Reading a nanobody interface on a Heliobacterium HPt domain

A phenylalanine sits amid the helical surface considered here, with small and aliphatic side chains on one side and a glutamate and an arginine on the other. The target was an HPt domain-containing protein from Heliobacterium, possibly just one domain of it, and the binder was a 114-residue nanobody. Nothing was measured experimentally, so all structures and binding effects are computational predictions.

Target sequence: MGYSIEEAAAALTLAPEDLQDIFEAFFAEAAETLERCEPAIRNGDFAMLGELVHDLKGSASNLRMEQVRELAYQLELAAKEGNMEKIQTDFSKLSLEVVRLKEQIQRYYE

Starting nanobody: DVQLQESGGGLVQAGGSLRLSCAASGSNLLELEVGWWRQAPGKEREFVARIIGGFWTWLADSVKGRFTISIDSAENTLALQMNRLKPEDTAVYYCFAEEDEEYWGQGTQVTVSS

Computed backbone of the complex, before any changes:
């Protein structure tokens, strides 16, 4: 169903409170990455786009953020194909999921 | 289906300001990509600004520092605040939203006189 912080913490052999700083770092890096993706898309720099989303995919995988990982993977594939319409759609989906997950995680620690 | 209704266009002198609004129904703007494009006479429609998930904002280089995009979540309304307007900002401005499909408003005319 949704992302479970407790399952991720257990899988990483950490307590949920130990993950809070790691999540903050992840979302700071994700924000920087997405801010760089948008101009890469507008400029047609699909190689840069692919590198950026590949890195985000890896970071999401390390934290077991499967929906973010999958959406980053789809955008990476679209970048390799050079399919601008799919790139625009997949970038929007990835961006929406990152903010949704950030808000879910913030609510957990409130 | 998403329905979009723009307002706020008009005639303004160079250096002036204008605020465009786009009322949306059929979906929550905080869950979408929404934004503004514009089309000057004889030109292709061009990107102006977008906001994704109520959080991620991007503006075209030509309007950075002058335009601001925002969502009023209580009214489910997208806004474009346009400051220090120039004659080259003259265009029909379109609100758009993207879910699985693209949805466009009818457009609102902005005319900037010198």
């Amino acid at each position: 169903m949704g992302y479970s912080i407790e399952e991720a913490a257990a899988a990483l052999t950490l307590a949920p409170e130990d993950l809070q700083d790691i999540f903050e770092a992840f979302f700071a890096e994700a924000a920087e990455t997405l801010e760089r993706c948008e101009p890469a898309i507008r400029n047609g720099d699909f190689a840069m786009l692919g590198e950026l989303v590949h890195d985000l995919k890896g970071s999401a995988s390390n934290l077991r953020m499967e929906q973010v990982r999958e959406l980053a993977y789809q955008l990476e594939l679209a970048a390799k194909e050079g399919n601008m319409e799919k790139i625009q759609t997949d970038f929007s989906k990835l961006s929406l999921e990152v903010v949704r997950l950030k808000e879910q995680i913030q609510r957990y620690y409130e | 289906d998403v329905q979009l209704q723009e307002s706020g266009g008009g005639l303004v002198q160079a250096g002036g300001s204008l605020r465009l609004s786009c009322a949306a129904s059929g979906s929550n703007l905080l869950e979408l990509e929404v934004g503004w494009w514009r089309q000057a006479p004889g030109k292709e429609r061009e990107f102006v600004a977008r906001i994704i998930g109520g959080f991620w904002t991007w503006l075209a280089d030509s309007v950075k520092g002058r335009f601001t995009i925002s969502i009023d979540s209580a009214e489910n309304t997208l806004a474009l605040q346009m400051n220090r307007l120039k004659p080259e900002d003259t265009a029909v401005y379109y609100c758009f939203a993207e879910e699985d499909e693209e949805y466009w408003g009818q457009g609102t005319q902005v005319t900037v006189s010198s």

Numbering is sequential along each chain, not by an antibody scheme. That phenylalanine, target Phe91, was initially contacted by Arg50, Ile52 and Trp58 of the nanobody's CDR2, with CDR1, CDR3 and the framework touching nearby. Each variant put one substitution into the best design so far, which I call the reference.

With F55W in CDR2, the predicted association with the target deteriorated. Phe55 had rested on target Val99, whereas the tryptophan variant could not be placed with confidence. The larger ring may have been awkward in this particular background, but there were no reliable contacts to show why.

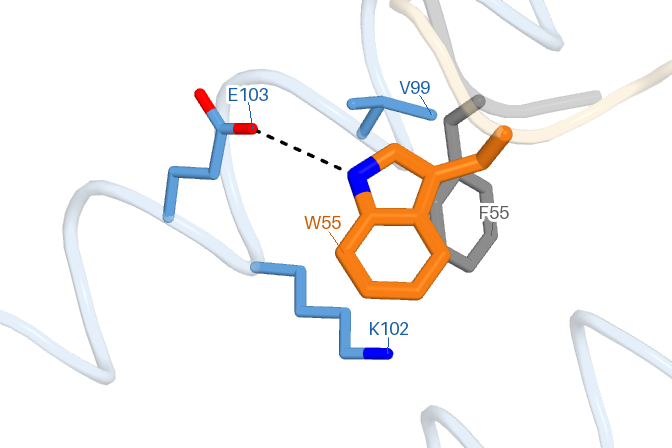
F55W beside target Val99, Lys102 and Glu103, with the old side chain gray, the new one orange and target residues blue. Each close-up shows one of several predicted models, with close polar atoms joined by dashes; the text goes by what most predictions agree on, which may be fewer bonds.

The G53R variant, also in CDR2, was expected to bind less tightly than the reference. Gly53 only grazed target Leu96 and Val99, and arginine left the binding mode uncertain. A long, charged side chain probably had little room beside these nonpolar residues.

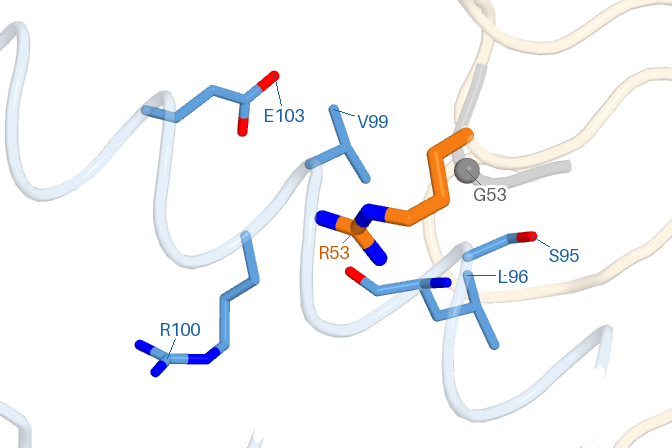
G53R laid onto the earlier design's pose, near target Leu96, Val99 and Arg100.

Against the target, I52H made for a worse predicted binder. Ile52 lay against target Phe91, Ser95 and Leu96, and the histidine version yielded no dependable complex. A polar ring was presumably a poor replacement for hydrocarbon on this largely greasy patch.

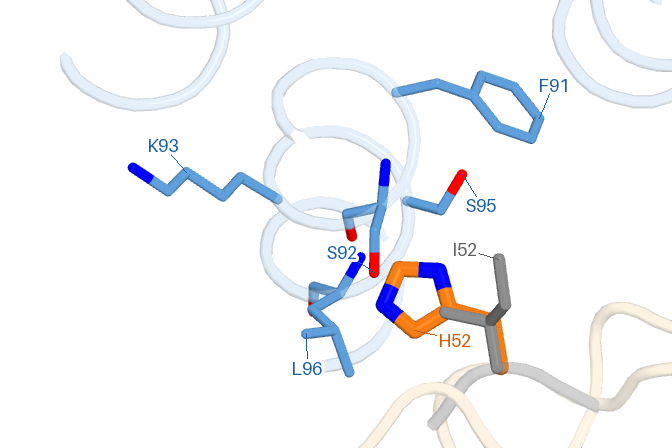
I52H superimposed on the earlier design's pose, with target Phe91, Ser95 and Leu96.

Modelled binding under F55I was impaired. Isoleucine kept the position hydrophobic, yet no convincing arrangement replaced the one with Phe55 on target Val99. That suggests a flat aromatic face suited this spot better than a shorter, branched chain.

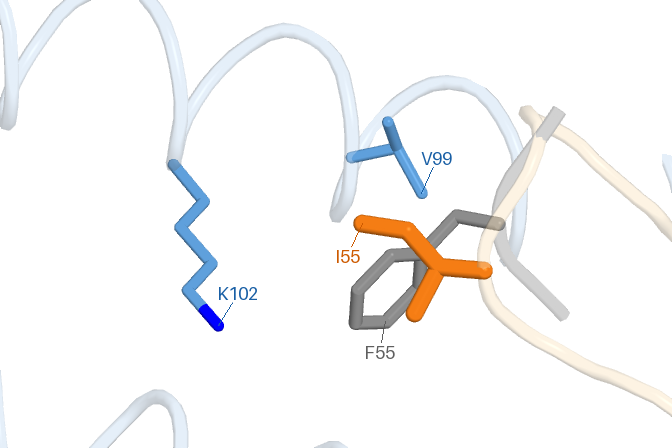
F55I next to target Val99 and Lys102.

With E33D in CDR1, the computed association improved. Glu33 had hydrogen-bonded to target Ser92 and packed against it, and Asp33 did both too, so the contacts alone do not explain the gain. Perhaps the shorter chain gave up less freedom in making the same bond. Asp33 was carried forward.

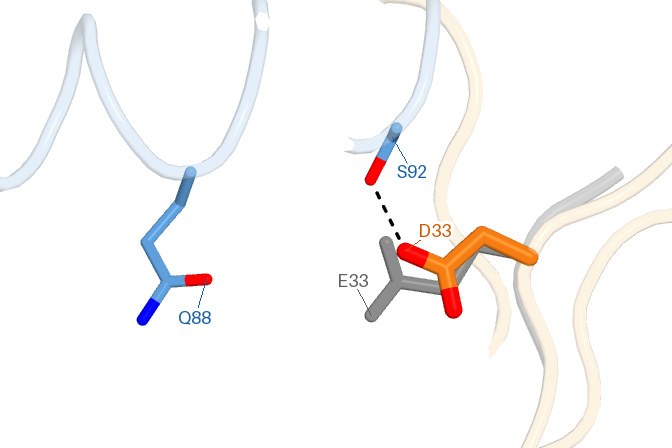
E33D with target Gln88 and Ser92.

The W56L variant in CDR2 was predicted to bind more tightly than the reference. Trp56 had covered target Ala31, Leu34 and Ser95 and hydrogen-bonded to the Ser95 backbone. Leucine gave up that bond, kept those packing partners and added Val99. A better fit among small and aliphatic side chains apparently outweighed the polar contact, and Leu56 joined the reference.

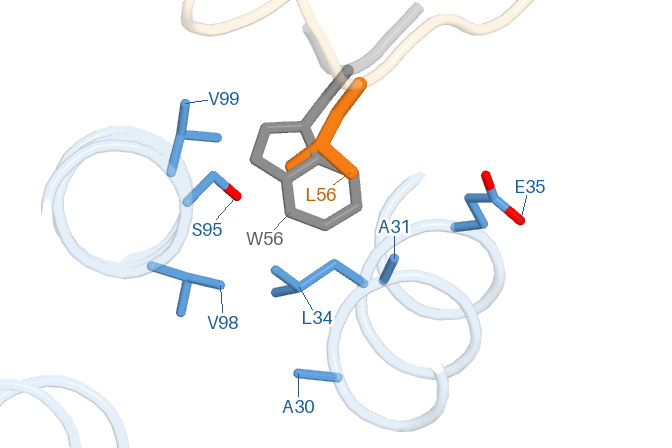
W56L among target Ala31, Leu34, Ser95 and Val99.

Against the target, W58I made for a far worse binder in the prediction. Trp58 had packed against target Glu35, Glu38 and Phe91 while hydrogen-bonding to the Glu35 backbone. With isoleucine, which has neither the broad indole surface nor its NH donor, no trustworthy pose emerged.

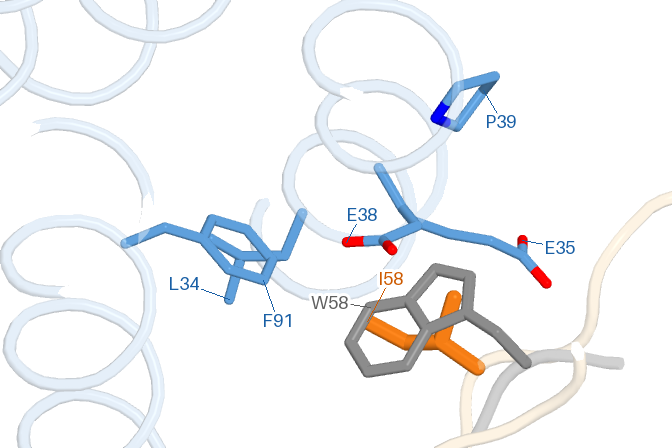
W58I facing target Glu35, Glu38 and Phe91.

Predicted binding under W58V was also severely impaired, again without a well-defined complex. Valine is smaller still, and probably could not span the distance from target Glu35 to Phe91 as the tryptophan had.

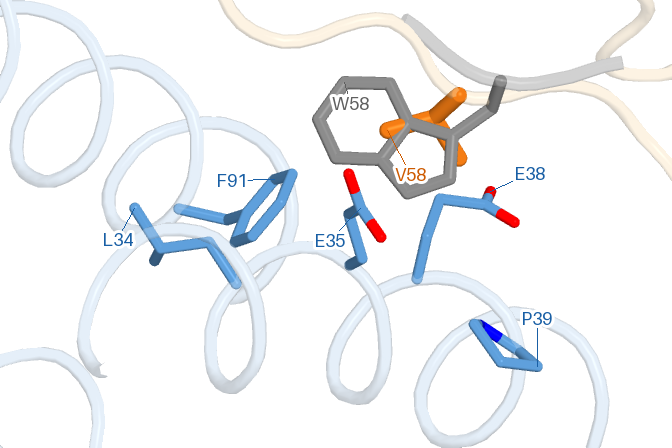
W58V with target Leu34, Glu35, Glu38 and Phe91.

With R50G, the modelled association deteriorated sharply. Arg50 had formed a salt bridge with target Glu38 and leaned against both Glu38 and Phe91. Glycine removed the charge and the packing surface together, and either loss could have contributed to the unresolved pose.

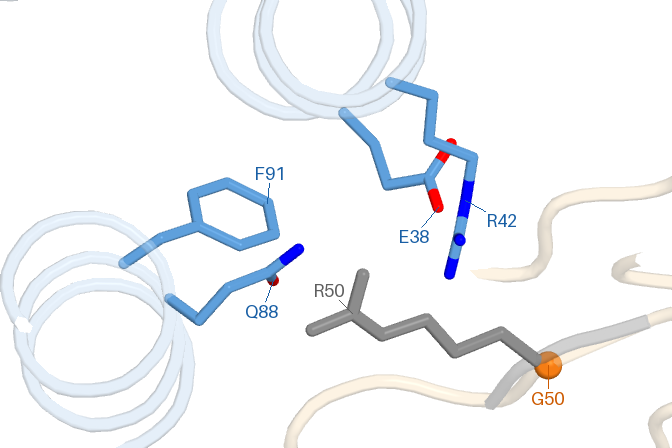
R50G overlaid on the earlier design's pose, near target Glu38, Arg42 and Phe91.

The E31D variant in CDR1 was expected to bind about as well as the reference. Both Glu31 and Asp31 merely brushed target Leu96. Shortening an acid at the rim seemed to matter little, and Glu31 stayed.

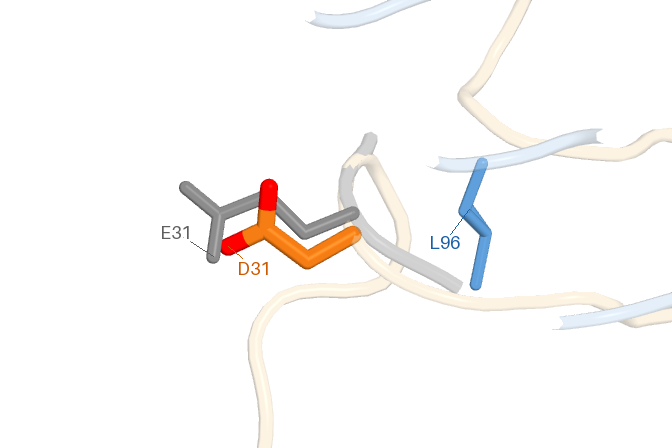
E31D beside target Leu96.

Against the target, F55W, now in the background with Asp33 and Leu56, made for an essentially unchanged predicted binder. Phe55 here contacted target Val99 and Lys102. Trp55 kept both and reached Ala31 and Val98, but the binder's Leu56 lost its contact with Val99, so gains and losses may have cancelled. The earlier penalty for this substitution seemingly depended on the rest of the binder. Phe55 was retained.

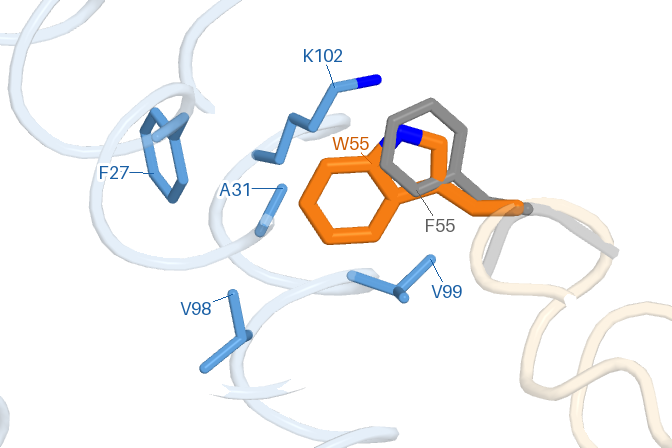
F55W with target Ala31, Val98, Val99 and Lys102.

Computed binding under G53V was heavily impaired. The light touch of Gly53 on target Leu96 and Val99 gave way to an uncertain pose. Since valine is neutral and nonpolar, charge could not explain both substitutions here. More likely the loop needed glycine's small size or its backbone freedom.

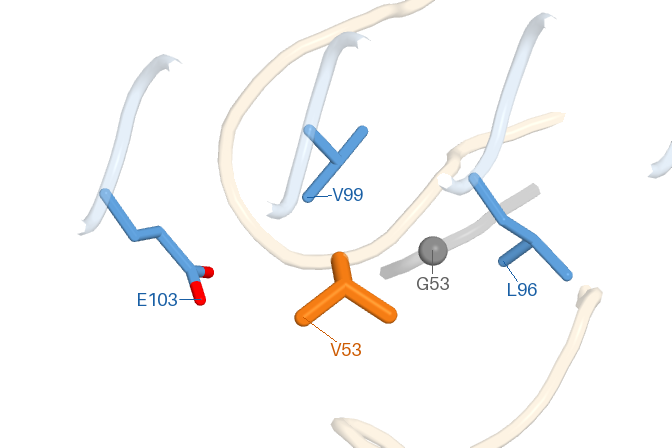
G53V near target Leu96, Val99 and Glu103.

With I52K, the predicted association weakened greatly. Lysine put a positive charge where isoleucine had met target Phe91, Ser95 and Leu96, and the complex could not be modelled reliably. Burying an amino group without a partner is costly, which would fit this result.

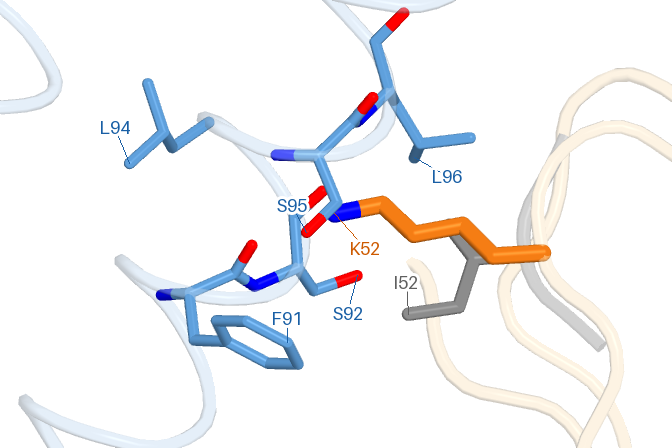
I52K placed on the earlier design's pose, by target Phe91, Ser95 and Leu96.

The E98F variant in CDR3 was predicted to bind more tightly than the reference. Glu98 had hydrogen-bonded to target Thr89 in the starting design, but by now it only skimmed Thr89 and Ser92. Phenylalanine packed against both. Threonine and serine offer carbon surface as well as hydroxyls, and a ring plausibly used it better than a loosely engaged acid. Phe98 was carried forward.

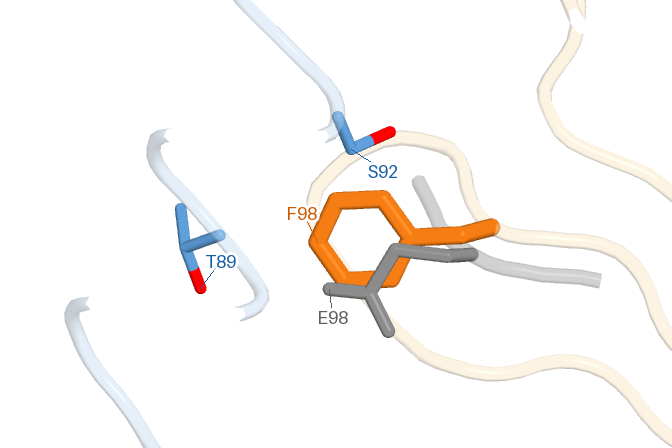
E98F next to target Thr89 and Ser92.

Against the target, L56V made for a much worse modelled binder. Leu56 had touched target Ala31, Leu34, Ser95 and Val99, while the valine variant had no credible placement. Leucine had improved on tryptophan, but smaller was not simply better. Valine may have fallen short of the patch, or its branching close to the backbone may have disturbed the loop.

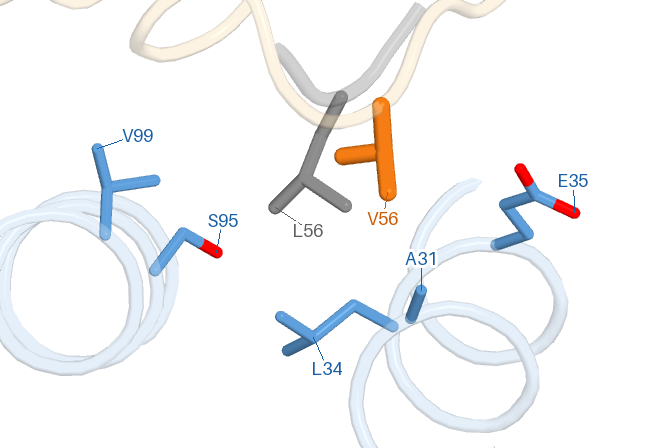
L56V among target Ala31, Leu34, Ser95 and Val99.

Expected binding under R50N was strongly impaired, with no clear pose. Arg50 sat near the like charge of target Arg42, so a neutral residue could have relieved some repulsion. However, asparagine cannot form the salt bridge to Glu38 and offers less surface to Phe91. As with glycine, losing arginine's reach and charge seemed to dominate.

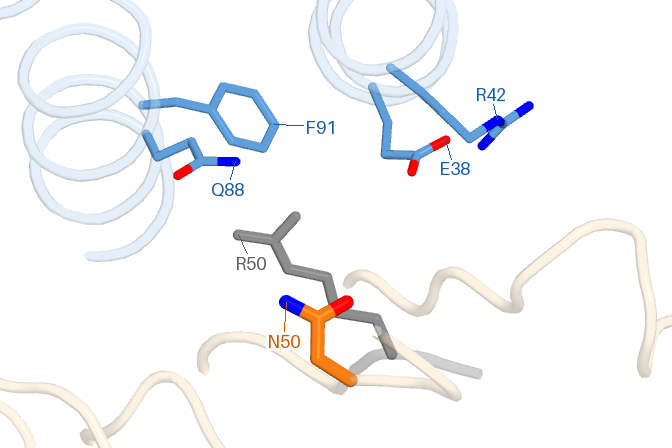
R50N with target Glu38, Arg42 and Phe91.

With I52E, the computed association fell off steeply. In this reference Ile52 lay on target Ser95 and Leu96, and glutamate left the docking unsettled. Histidine, lysine and glutamate had now all fared worse, pointing to a dislike of polar groups whatever their charge, although other nonpolar residues went untested.

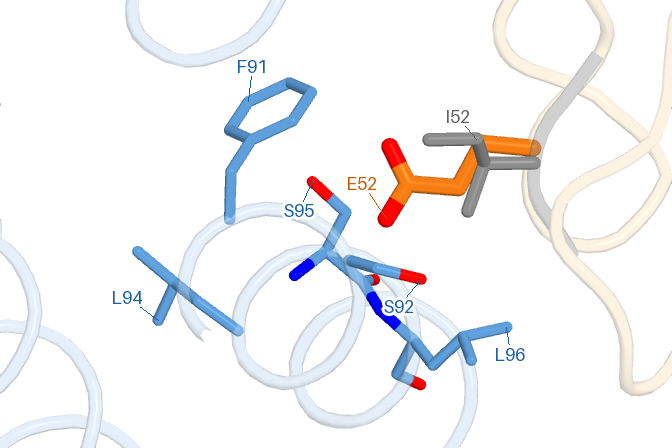
I52E set onto the earlier design's pose, near target Phe91, Ser95 and Leu96.

The F98A variant was expected to bind less tightly than the reference. Phe98 had covered target Thr89 and Ser92, whereas alanine made no lasting contact with the target. This supported the idea that the ring itself contributed, beyond any benefit from removing the acid.

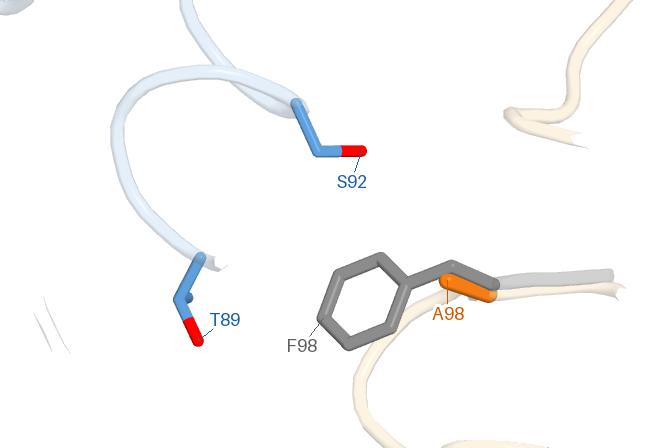
F98A beside target Thr89 and Ser92.

Against the target, W58L made for a far worse predicted binder. Leucine still touched target Glu35 and Phe91, but lost tryptophan's packing on Glu38 and its hydrogen bond to the Glu35 backbone. The binder's Arg50 also lost its packing and salt bridge with Glu38, gaining a hydrogen bond to target Ser92. Framework Phe47 switched from target Arg42 to Glu38, and Asp33 picked up target Leu96. The new contacts apparently did not compensate, and I would infer that Trp58 also helped hold Arg50 in register.

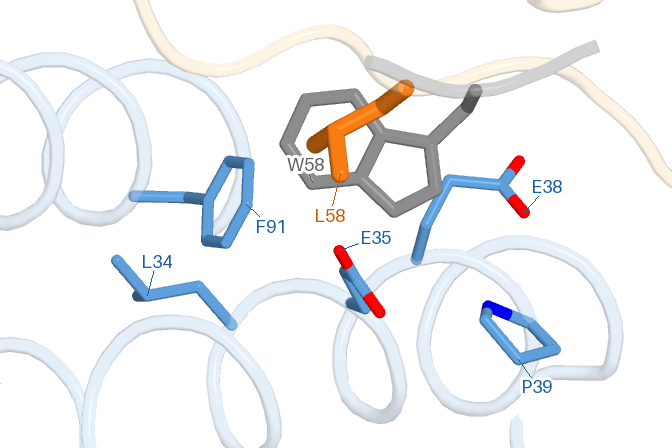
W58L facing target Glu35, Glu38 and Phe91.

The best design overall carried E33D, W56L and E98F. It was predicted to bind far better than the starting nanobody, and its interface was modelled with confidence.

Final nanobody: DVQLQESGGGLVQAGGSLRLSCAASGSNLLELDVGWWRQAPGKEREFVARIIGGFLTWLADSVKGRFTISIDSAENTLALQMNRLKPEDTAVYYCFAFEDEEYWGQGTQVTVSS

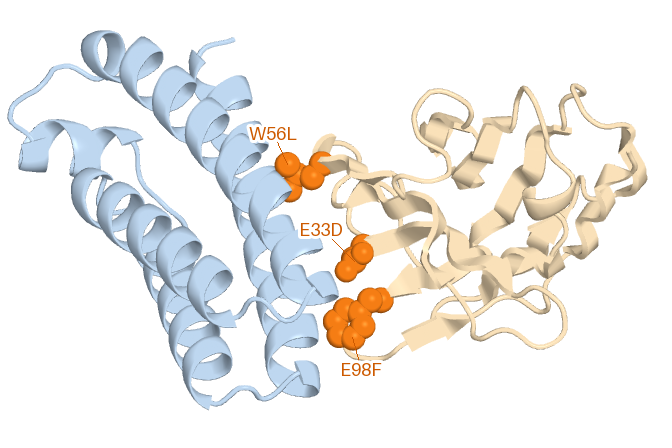
The whole final complex, with the target pale blue, the binder pale orange and the side chains that differ from the start as orange spheres.

For this target, the predictions favored an interface built on CDR2. Binder position 50 wanted arginine, pairing with target Glu38 and lying against Phe91. Position 58 wanted tryptophan, which covered that same area and bonded to the target's Glu35 backbone. Across the neighboring nonpolar stretch, the preferences were isoleucine at 52 against target Ser95 and Leu96, an aromatic ring at 55, most dependably phenylalanine, over Val99 and Lys102, and leucine at 56 between Ala31, Leu34, Ser95 and Val99. Outside CDR2, the models favored a short acid at 33 hydrogen-bonding to target Ser92, and a phenyl ring at 98 over Thr89 and Ser92. Position 31 accepted either acid.

The changes to avoid, by these predictions, were short neutral residues at 50, polar or charged groups at 52, added bulk at Gly53, and aliphatic replacements for Phe55 or Trp58. Trimming 56 to valine or 98 to alanine was also disfavored. Hydrophobicity alone was not enough, since each side chain also seemed to need the right reach and shape for its patch.